The nanobody covered a largely helical surface of the target, a CheY-like receiver from Gammaproteobacteria, where a tyrosine, a leucine and two alanines lay among acidic and basic side chains. Every verdict on binding here rested on the scoring of predicted interfaces, and neither structures nor outcomes were measured.

Target sequence: MTLLLIVEDNDMNADMLTRRLRRKGYEIALACDGGEAVTMAQECRPALILMDLSLPVMDGYEATRRIKESGRCDAPIIALTAHALSEDRDKALAAGCDDYETKPVNFPRLLEKIERFLAAS

Starting nanobody sequence: QVQLQESGGGLVQPGGSLRLSCAASGFISDNYTMSWVRQAPGEGREWVSSIFSDGDRTYYADSVKGRFTIARDNVKNTLYLLMDSLKSDDTAVYYCARFDLDTKDLSWGQGTQVTVSS

Modelled complex:
Amino acid sequence: MTLLLIVEDNDMNADMLTRRLRRKGYEIALACDGGEAVTMAQECRPALILMDLSLPVMDGYEATRRIKESGRCDAPIIALTAHALSEDRDKALAAGCDDYETKPVNFPRLLEKIERFLAAS
Amino acid sequence: QVQLQESGGGLVQPGGSLRLSCAASGFISDNYTMSWVRQAPGEGREWVSSIFSDGDRTYYADSVKGRFTIARDNVKNTLYLLMDSLKSDDTAVYYCARFDLDTKDLSWGQGTQVTVSS
């Protein structure tokens, strides 16, 4: 069973993503801030990370940097951004994310991206 | 204001090598990422490599791992991308980018063309 890490501080959003992805056959680990995300990426070694960039304590940009920098987790990171502007996509890519999706999440499109990254590994 | 200027692009044959440079100027905070990002015609931007402000850790996309090396000269405020074993798939405009992790400001260079053709 493929493990995904969801990094999201909003309980309702996290619950909705978790339920939908579990229905598709994924195992889910959940982190509520950037610090937890870094720790769990190293400990759980997920196959893919969904990273909300606006997190408390340590934001998703810094969490992405630390995960990519560590060398202990090679998972693709899909950023979840609040804005659909090209600048927000560019910031996610510049920080080290592998792709992005805007919030509120279009689940069919997100699922397609997840499947694409997992098939390429 | 941070300003970035790339150089070193050009035409090379497959298997060849190039060194890209990105000169940075302006006021630079201590908490940032510098990256090389490429864009082939008709494609989206692809993240290639990053080096963080601590200087010791680097990241590479799988497509370039083992062939490309990112390096930084803190004295000259210059970022490098050393590209070996170039393939036709590496043909793109290569951009230097600096992302300030504190202010969330993103700065881009103008890009330098790399063309790999037999």

Residues were numbered sequentially along each chain, without an antibody numbering scheme. All mutations were in the binder. Each candidate was made from, and compared with, the best design so far, termed the reference.

Candidate 1, carrying D54→S and D56→G in CDR2, was superior by the score. Binder D54 had held a negative charge near target E69, whereas serine formed a hydrogen bond with that glutamate. Position 56 made no steady target contact in either form, so relief of charge repulsion was the likelier explanation, although neither mutation was tested alone. Both were carried forward.

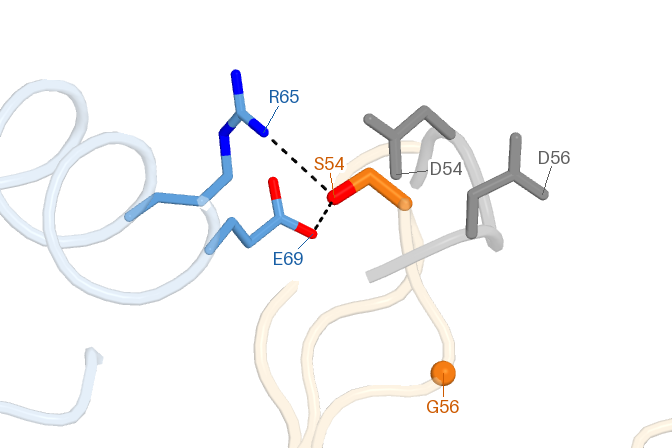
D54→S and D56→G near target R65 and E69, with old side chains in gray, new ones in orange and target residues in blue. Here and below, any dashes link polar atoms that lie close in one sampled model; the discussion ignores those that don't recur across predictions.

Candidate 2 combined L101→F and L106→K in CDR3 and was expected to be a far weaker binder. In the reference, binder L101 lay against target Y61 and R65, and binder L106 against target D90 and K91. The candidate could not be placed reliably on the target. A lysine near target K91 may have traded packing for repulsion, but the effects could not be separated. The reference was retained.

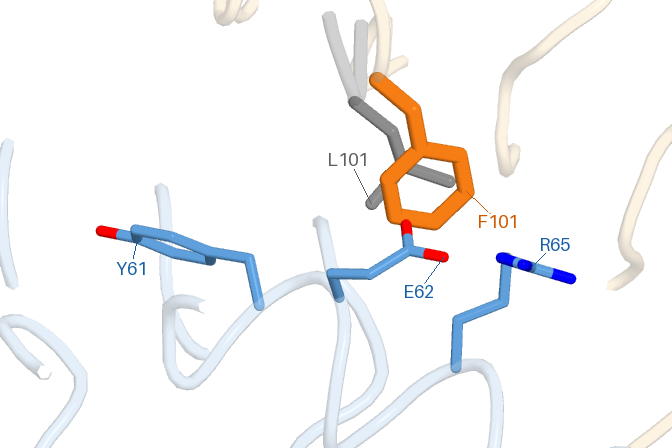
L101→F near target Y61, E62 and R65, with the candidate laid onto the reference pose.

In candidate 3, T33→M in CDR1 and A97→L in CDR3 were together predicted to be very harmful. The original residues had rested on target A95 and A94, respectively, and no dependable binding orientation emerged for their replacements. Small side chains meeting alanines suggested a close fit with little room for added bulk. Neither mutation was kept.

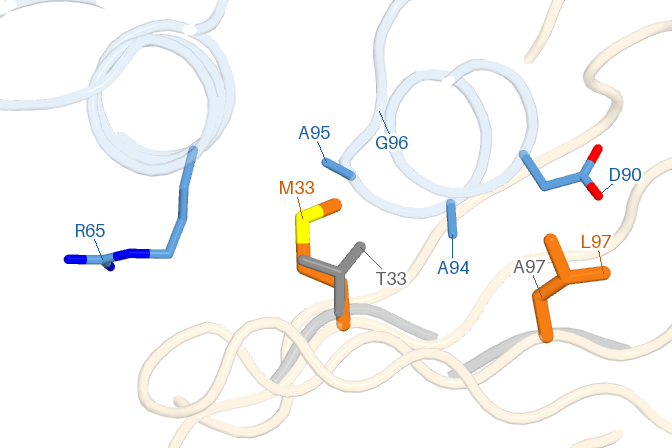
T33→M and A97→L beside target R65, D90, A94, A95 and G96.

The CDR2 mutations R57→H and Y59→E of candidate 4 were predicted to be harmless but brought no gain. Binder R57 had touched target E69 and G71; histidine touched target K68 and E69 and took over a hydrogen bond to the K68 backbone from binder Y59. The new glutamate formed a salt bridge with target K68 but also approached target D98, so attraction and repulsion may have cancelled. The reference stood.

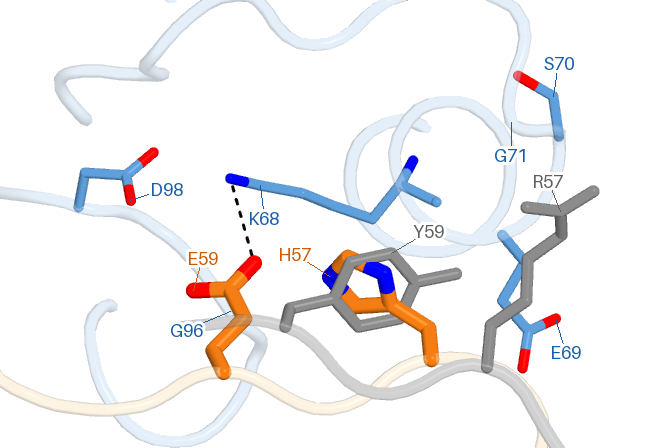
R57→H and Y59→E with target K68, E69, G71 and D98.

Candidate 5 introduced N31→Y and T33→S into CDR1 and was inferior by the score. Binder N31 had only grazed target R65, while tyrosine packed against and hydrogen-bonded to target E62 and R65. Position 33 exchanged packing on target A95 for a hydrogen bond to the target A94 backbone. Elsewhere, binder L101 lost contact with target Y61. The lost packing may have outweighed the added polar contacts, and the pair was dropped.

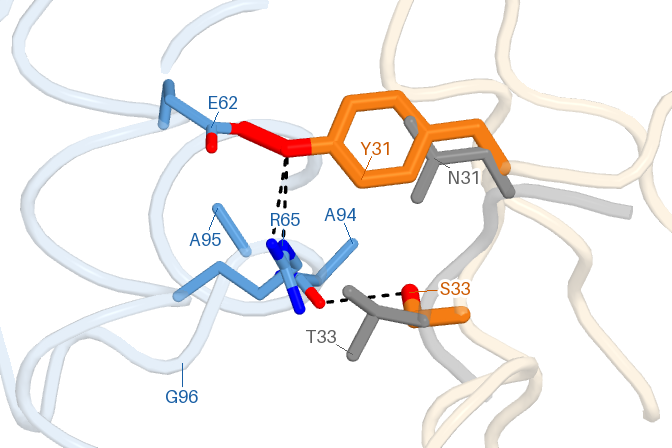
N31→Y and T33→S near target E62, R65, A94 and A95.

For candidate 6, T33→F in CDR1 with S54→Y in CDR2 was computed to be highly unfavorable. Binder T33 had packed against target A95, and binder S54 had hydrogen-bonded to target E69. With aromatic rings at both sites, the modelled complex was too uncertain to interpret. Crowding was plausible, particularly as position 33 had also been enlarged in candidate 3. The reference was unchanged.

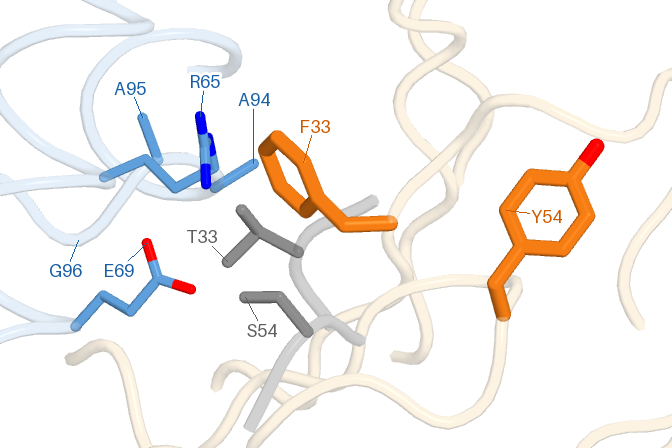
T33→F and S54→Y alongside target R65, E69, A94 and A95.

Candidate 7 paired R57→L in CDR2 with F99→R in CDR3, a combination expected to hurt severely. Binder R57 had lain along target E69 and G71, while binder F99 sat among target Y61, K91, A94 and A95. No trustworthy pose was obtained. Arginine seemed poorly suited to a largely nonpolar site bordered by a lysine, though a contribution from position 57 remained possible. Both mutations were discarded.

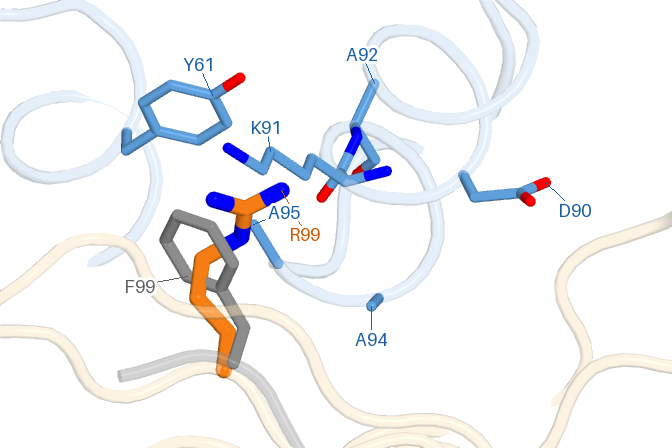
F99→R among target Y61, K91, A94 and A95, with the candidate superimposed on the reference pose.

With G55→A in CDR2 and L101→I in CDR3, candidate 8 was expected to be a stronger binder. Position 55 kept its backbone hydrogen bond to target E69, although binder S54 lost its hydrogen bond to that residue. Isoleucine preserved the leucine's contacts with target Y61 and R65 and also reached target E62. Broader packing or a less flexible CDR2 could have accounted for the gain. This candidate became the reference.

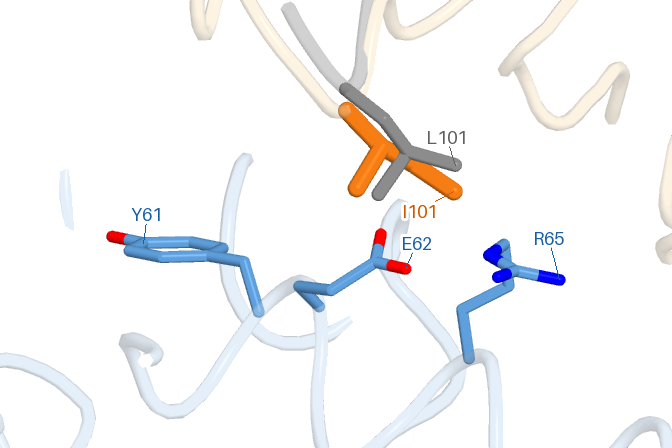
L101→I against target Y61, E62 and R65.

In candidate 9, I28→T in CDR1 and I101→F in CDR3 were jointly predicted to be helpful. Neither residue at position 28 engaged the target consistently. Phenylalanine retained target Y61 and R65 as partners and touched target A95 in place of E62. Binder N31 also gained packing on target R65, and binder D102 no longer sat near the like charge of target E62. The ring plausibly filled the space by the tyrosine and alanine better, though its effect was not isolated. Both mutations entered the reference.

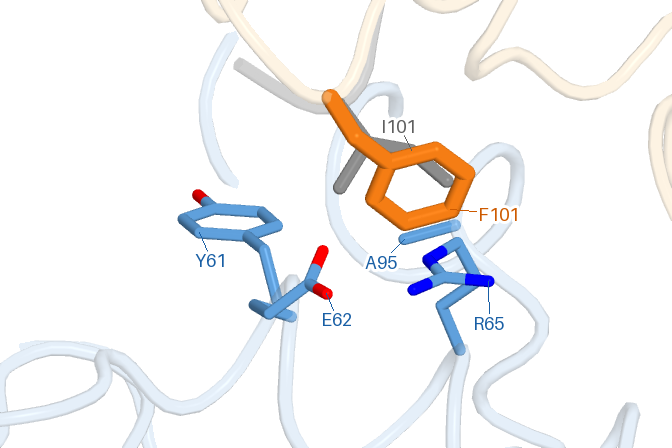
I101→F with target Y61, E62, R65 and A95.

Candidate 10, bearing R57→T and Y59→V in CDR2, was computed to be unfavorable. In the current reference, binder R57 hydrogen-bonded to the target K68 backbone, lay against target E69 and formed a salt bridge with target D74. Threonine kept only the E69 contact. Valine touched target K68, where the tyrosine had by then no steady contact, but this apparently did not offset the loss of the arginine's reach and charge. The pair was not adopted.

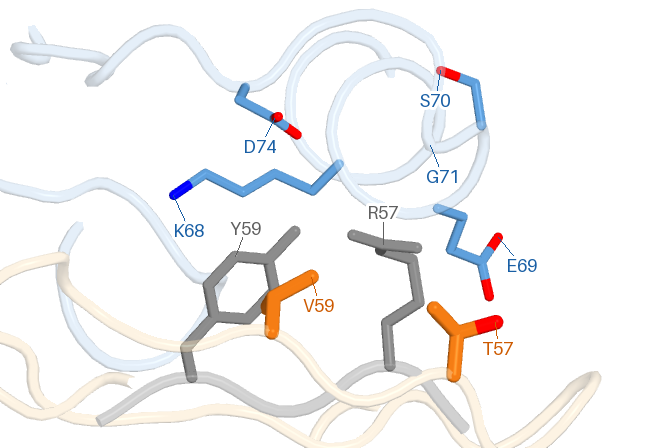
R57→T and Y59→V near target K68, E69 and D74.

S53→Y in CDR2 and F99→E in CDR3 left candidate 11 far inferior by the score. Binder S53 had no regular partner on the target, whereas binder F99 was surrounded by target Y61, K91, A94 and A95. The candidate's position on the target was uncertain. As in candidate 7, a charge had replaced the ring, and the cost of burying it was a likely cause, although the added tyrosine could have contributed. The reference stayed in place.

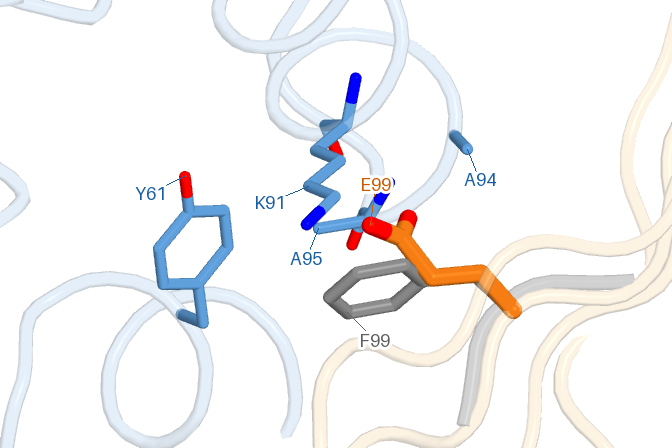
F99→E among target Y61, K91, A94 and A95, with the candidate overlaid on the reference pose.

Candidate 12 carried S35→T in CDR1 and L106→F in CDR3 and was expected to be a weaker binder. Threonine hydrogen-bonded to the backbone of target A94, a residue the serine had only brushed. Phenylalanine kept the leucine's contacts with target D90 and K91 and added target E87 and A94. However, binder framework residue W47 lost its packing on target D90 and A94, suggesting that the new contacts displaced useful ones. Neither mutation was retained.

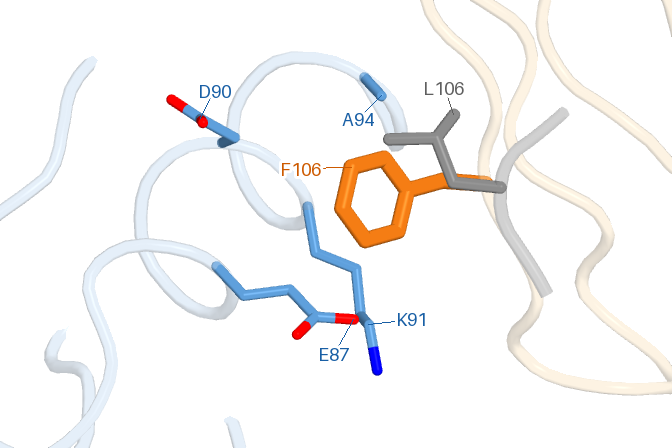
L106→F beside target E87, D90, K91 and A94.

In candidate 13, R57→Y in CDR2 together with F101→S in CDR3 was predicted to be strongly harmful. Tyrosine rested on target K68 but lacked the arginine's hydrogen bond, its contact with target E69 and its salt bridge to target D74. Serine scarcely reached target E62 and R65, whereas phenylalanine had covered target Y61, R65 and A95. A hydrogen bond to target E69 also passed from the binder A55 backbone to binder S54. Losses at both mutated sites probably mattered, and the candidate was set aside.

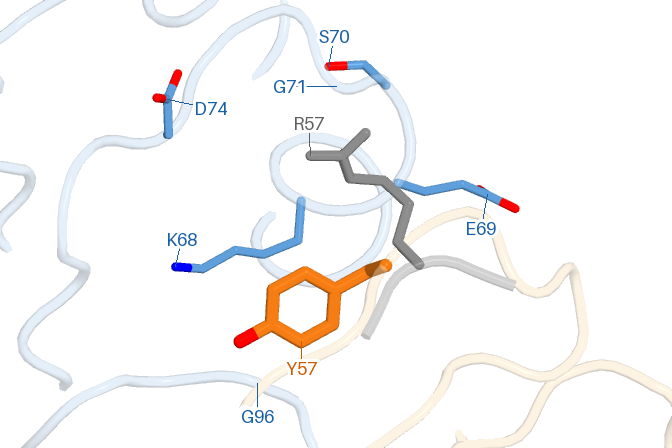
R57→Y near target K68, E69, G71 and D74.

Candidate 14, with T33→M in CDR1 and F101→V in CDR3, was computed to be very unfavorable. Methionine pressed against target A95 and G96 but gave up the hydrogen bond that binder T33 made to the target A94 backbone in this reference. Valine kept target Y61 and R65 and exchanged target A95 for E62, while binder D102 again approached that glutamate. Binder S54 gained a hydrogen bond to target E69, apparently too little to offset a poorer fit around the alanines. The reference was kept.

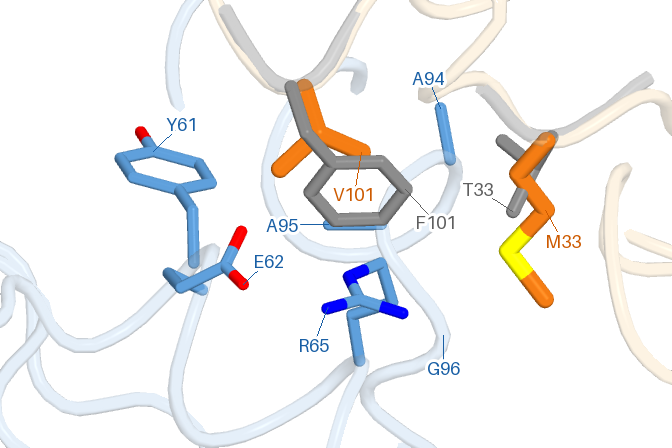
F101→V and T33→M with target Y61, E62, R65, A94, A95 and G96.

The adjacent CDR2 mutations S53→I and S54→I made candidate 15 roughly equivalent to the reference by the score. Position 53 went from no steady contact to a glancing one with target E69. Position 54 lost a backbone hydrogen bond to that glutamate and only skimmed target R65 and E69, while binder A55 gained packing on the latter. This edge of the interface appeared to tolerate uncharged bulk without rewarding it, and the serines were retained.

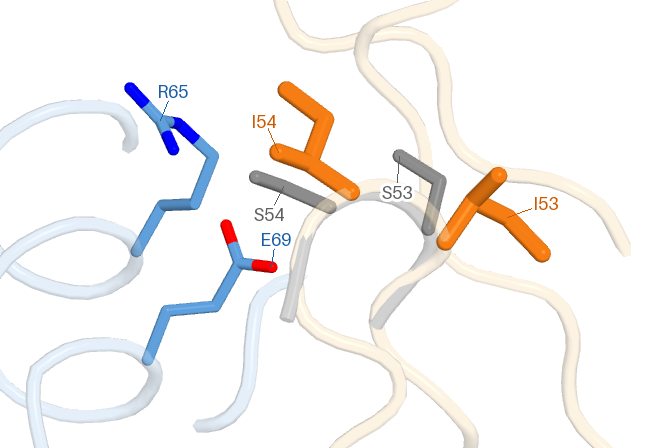
S53→I and S54→I next to target R65 and E69.

For candidate 16, S35→G in CDR1 and F99→M in CDR3 were expected to hurt. Glycine removed a marginal contact with target A94. Methionine still met target Y61, K91 and A94 but no longer reached target A95. The setback was smaller than in candidates with a charge at position 99, consistent with a flexible nonpolar chain partly substituting for the ring, although the accompanying mutations differed. The pair was not carried forward.

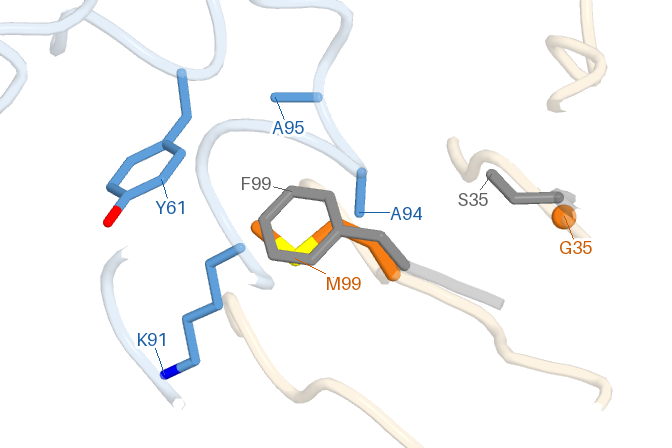
F99→M and S35→G near target Y61, K91, A94 and A95.

Candidate 17 combined N31→V in CDR1 with R57→K in CDR2 and was computed to be about neutral. Valine preserved packing on target R65 without the asparagine's hydrogen bond. Lysine made only faint contact with target K68 and D74, in place of the arginine's hydrogen bond and salt bridge. The contacts did not explain why these losses cost so little, though the retained positive charge may have helped. The reference did not change.

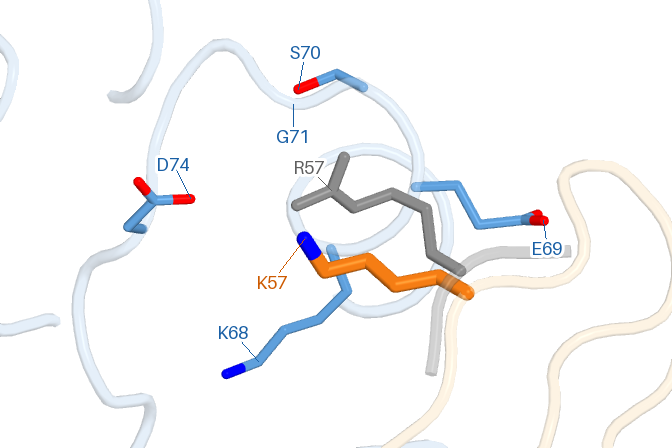
R57→K beside target K68, E69 and D74.

The best design overall was candidate 9, which was far superior to the start by the score and had a confidently predicted interface. It differed from the start by I28→T, D54→S, G55→A, D56→G and L101→F.

Final nanobody sequence: QVQLQESGGGLVQPGGSLRLSCAASGFTSDNYTMSWVRQAPGEGREWVSSIFSSAGRTYYADSVKGRFTIARDNVKNTLYLLMDSLKSDDTAVYYCARFDFDTKDLSWGQGTQVTVSS

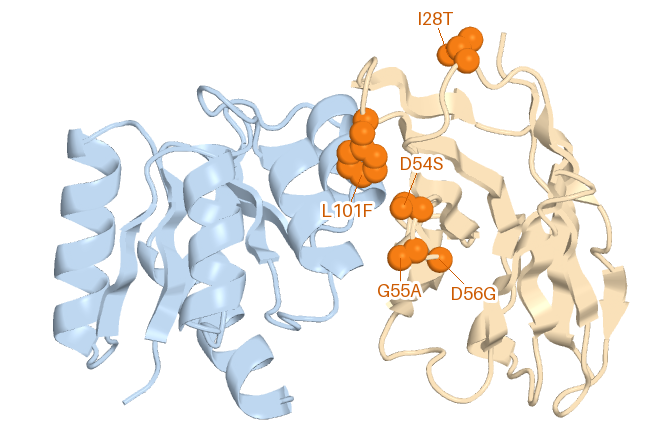
The whole final complex, with the target in pale blue, the binder in pale orange and side chains that differ from the start as orange spheres.

Because mutations came in pairs, preferences at single positions remained inferences. The predictions favored an aromatic center, with binder F99 and F101 sharing target Y61 and A95 and extending to target K91, A94 and R65. Around it they favored compact side chains facing the target alanines, namely binder T33, S35 and A97, and leucine at position 106. Binder W47 and W108 added packing around target D90, and binder R45 and K104 formed salt bridges with target D90 and D59, respectively, although these four were never varied.

In CDR2, the predictions favored an uncharged residue at position 54, backbone hydrogen bonding to target E69, and a side chain at position 57 able to make polar contacts near target K68 and D74. Arginine served there, and candidates with lysine or histidine held level. The predictions argued against an acid beside target E69, a charge at binder position 99, a small residue at 101, bulk at 33, and new contacts gained at the expense of existing packing.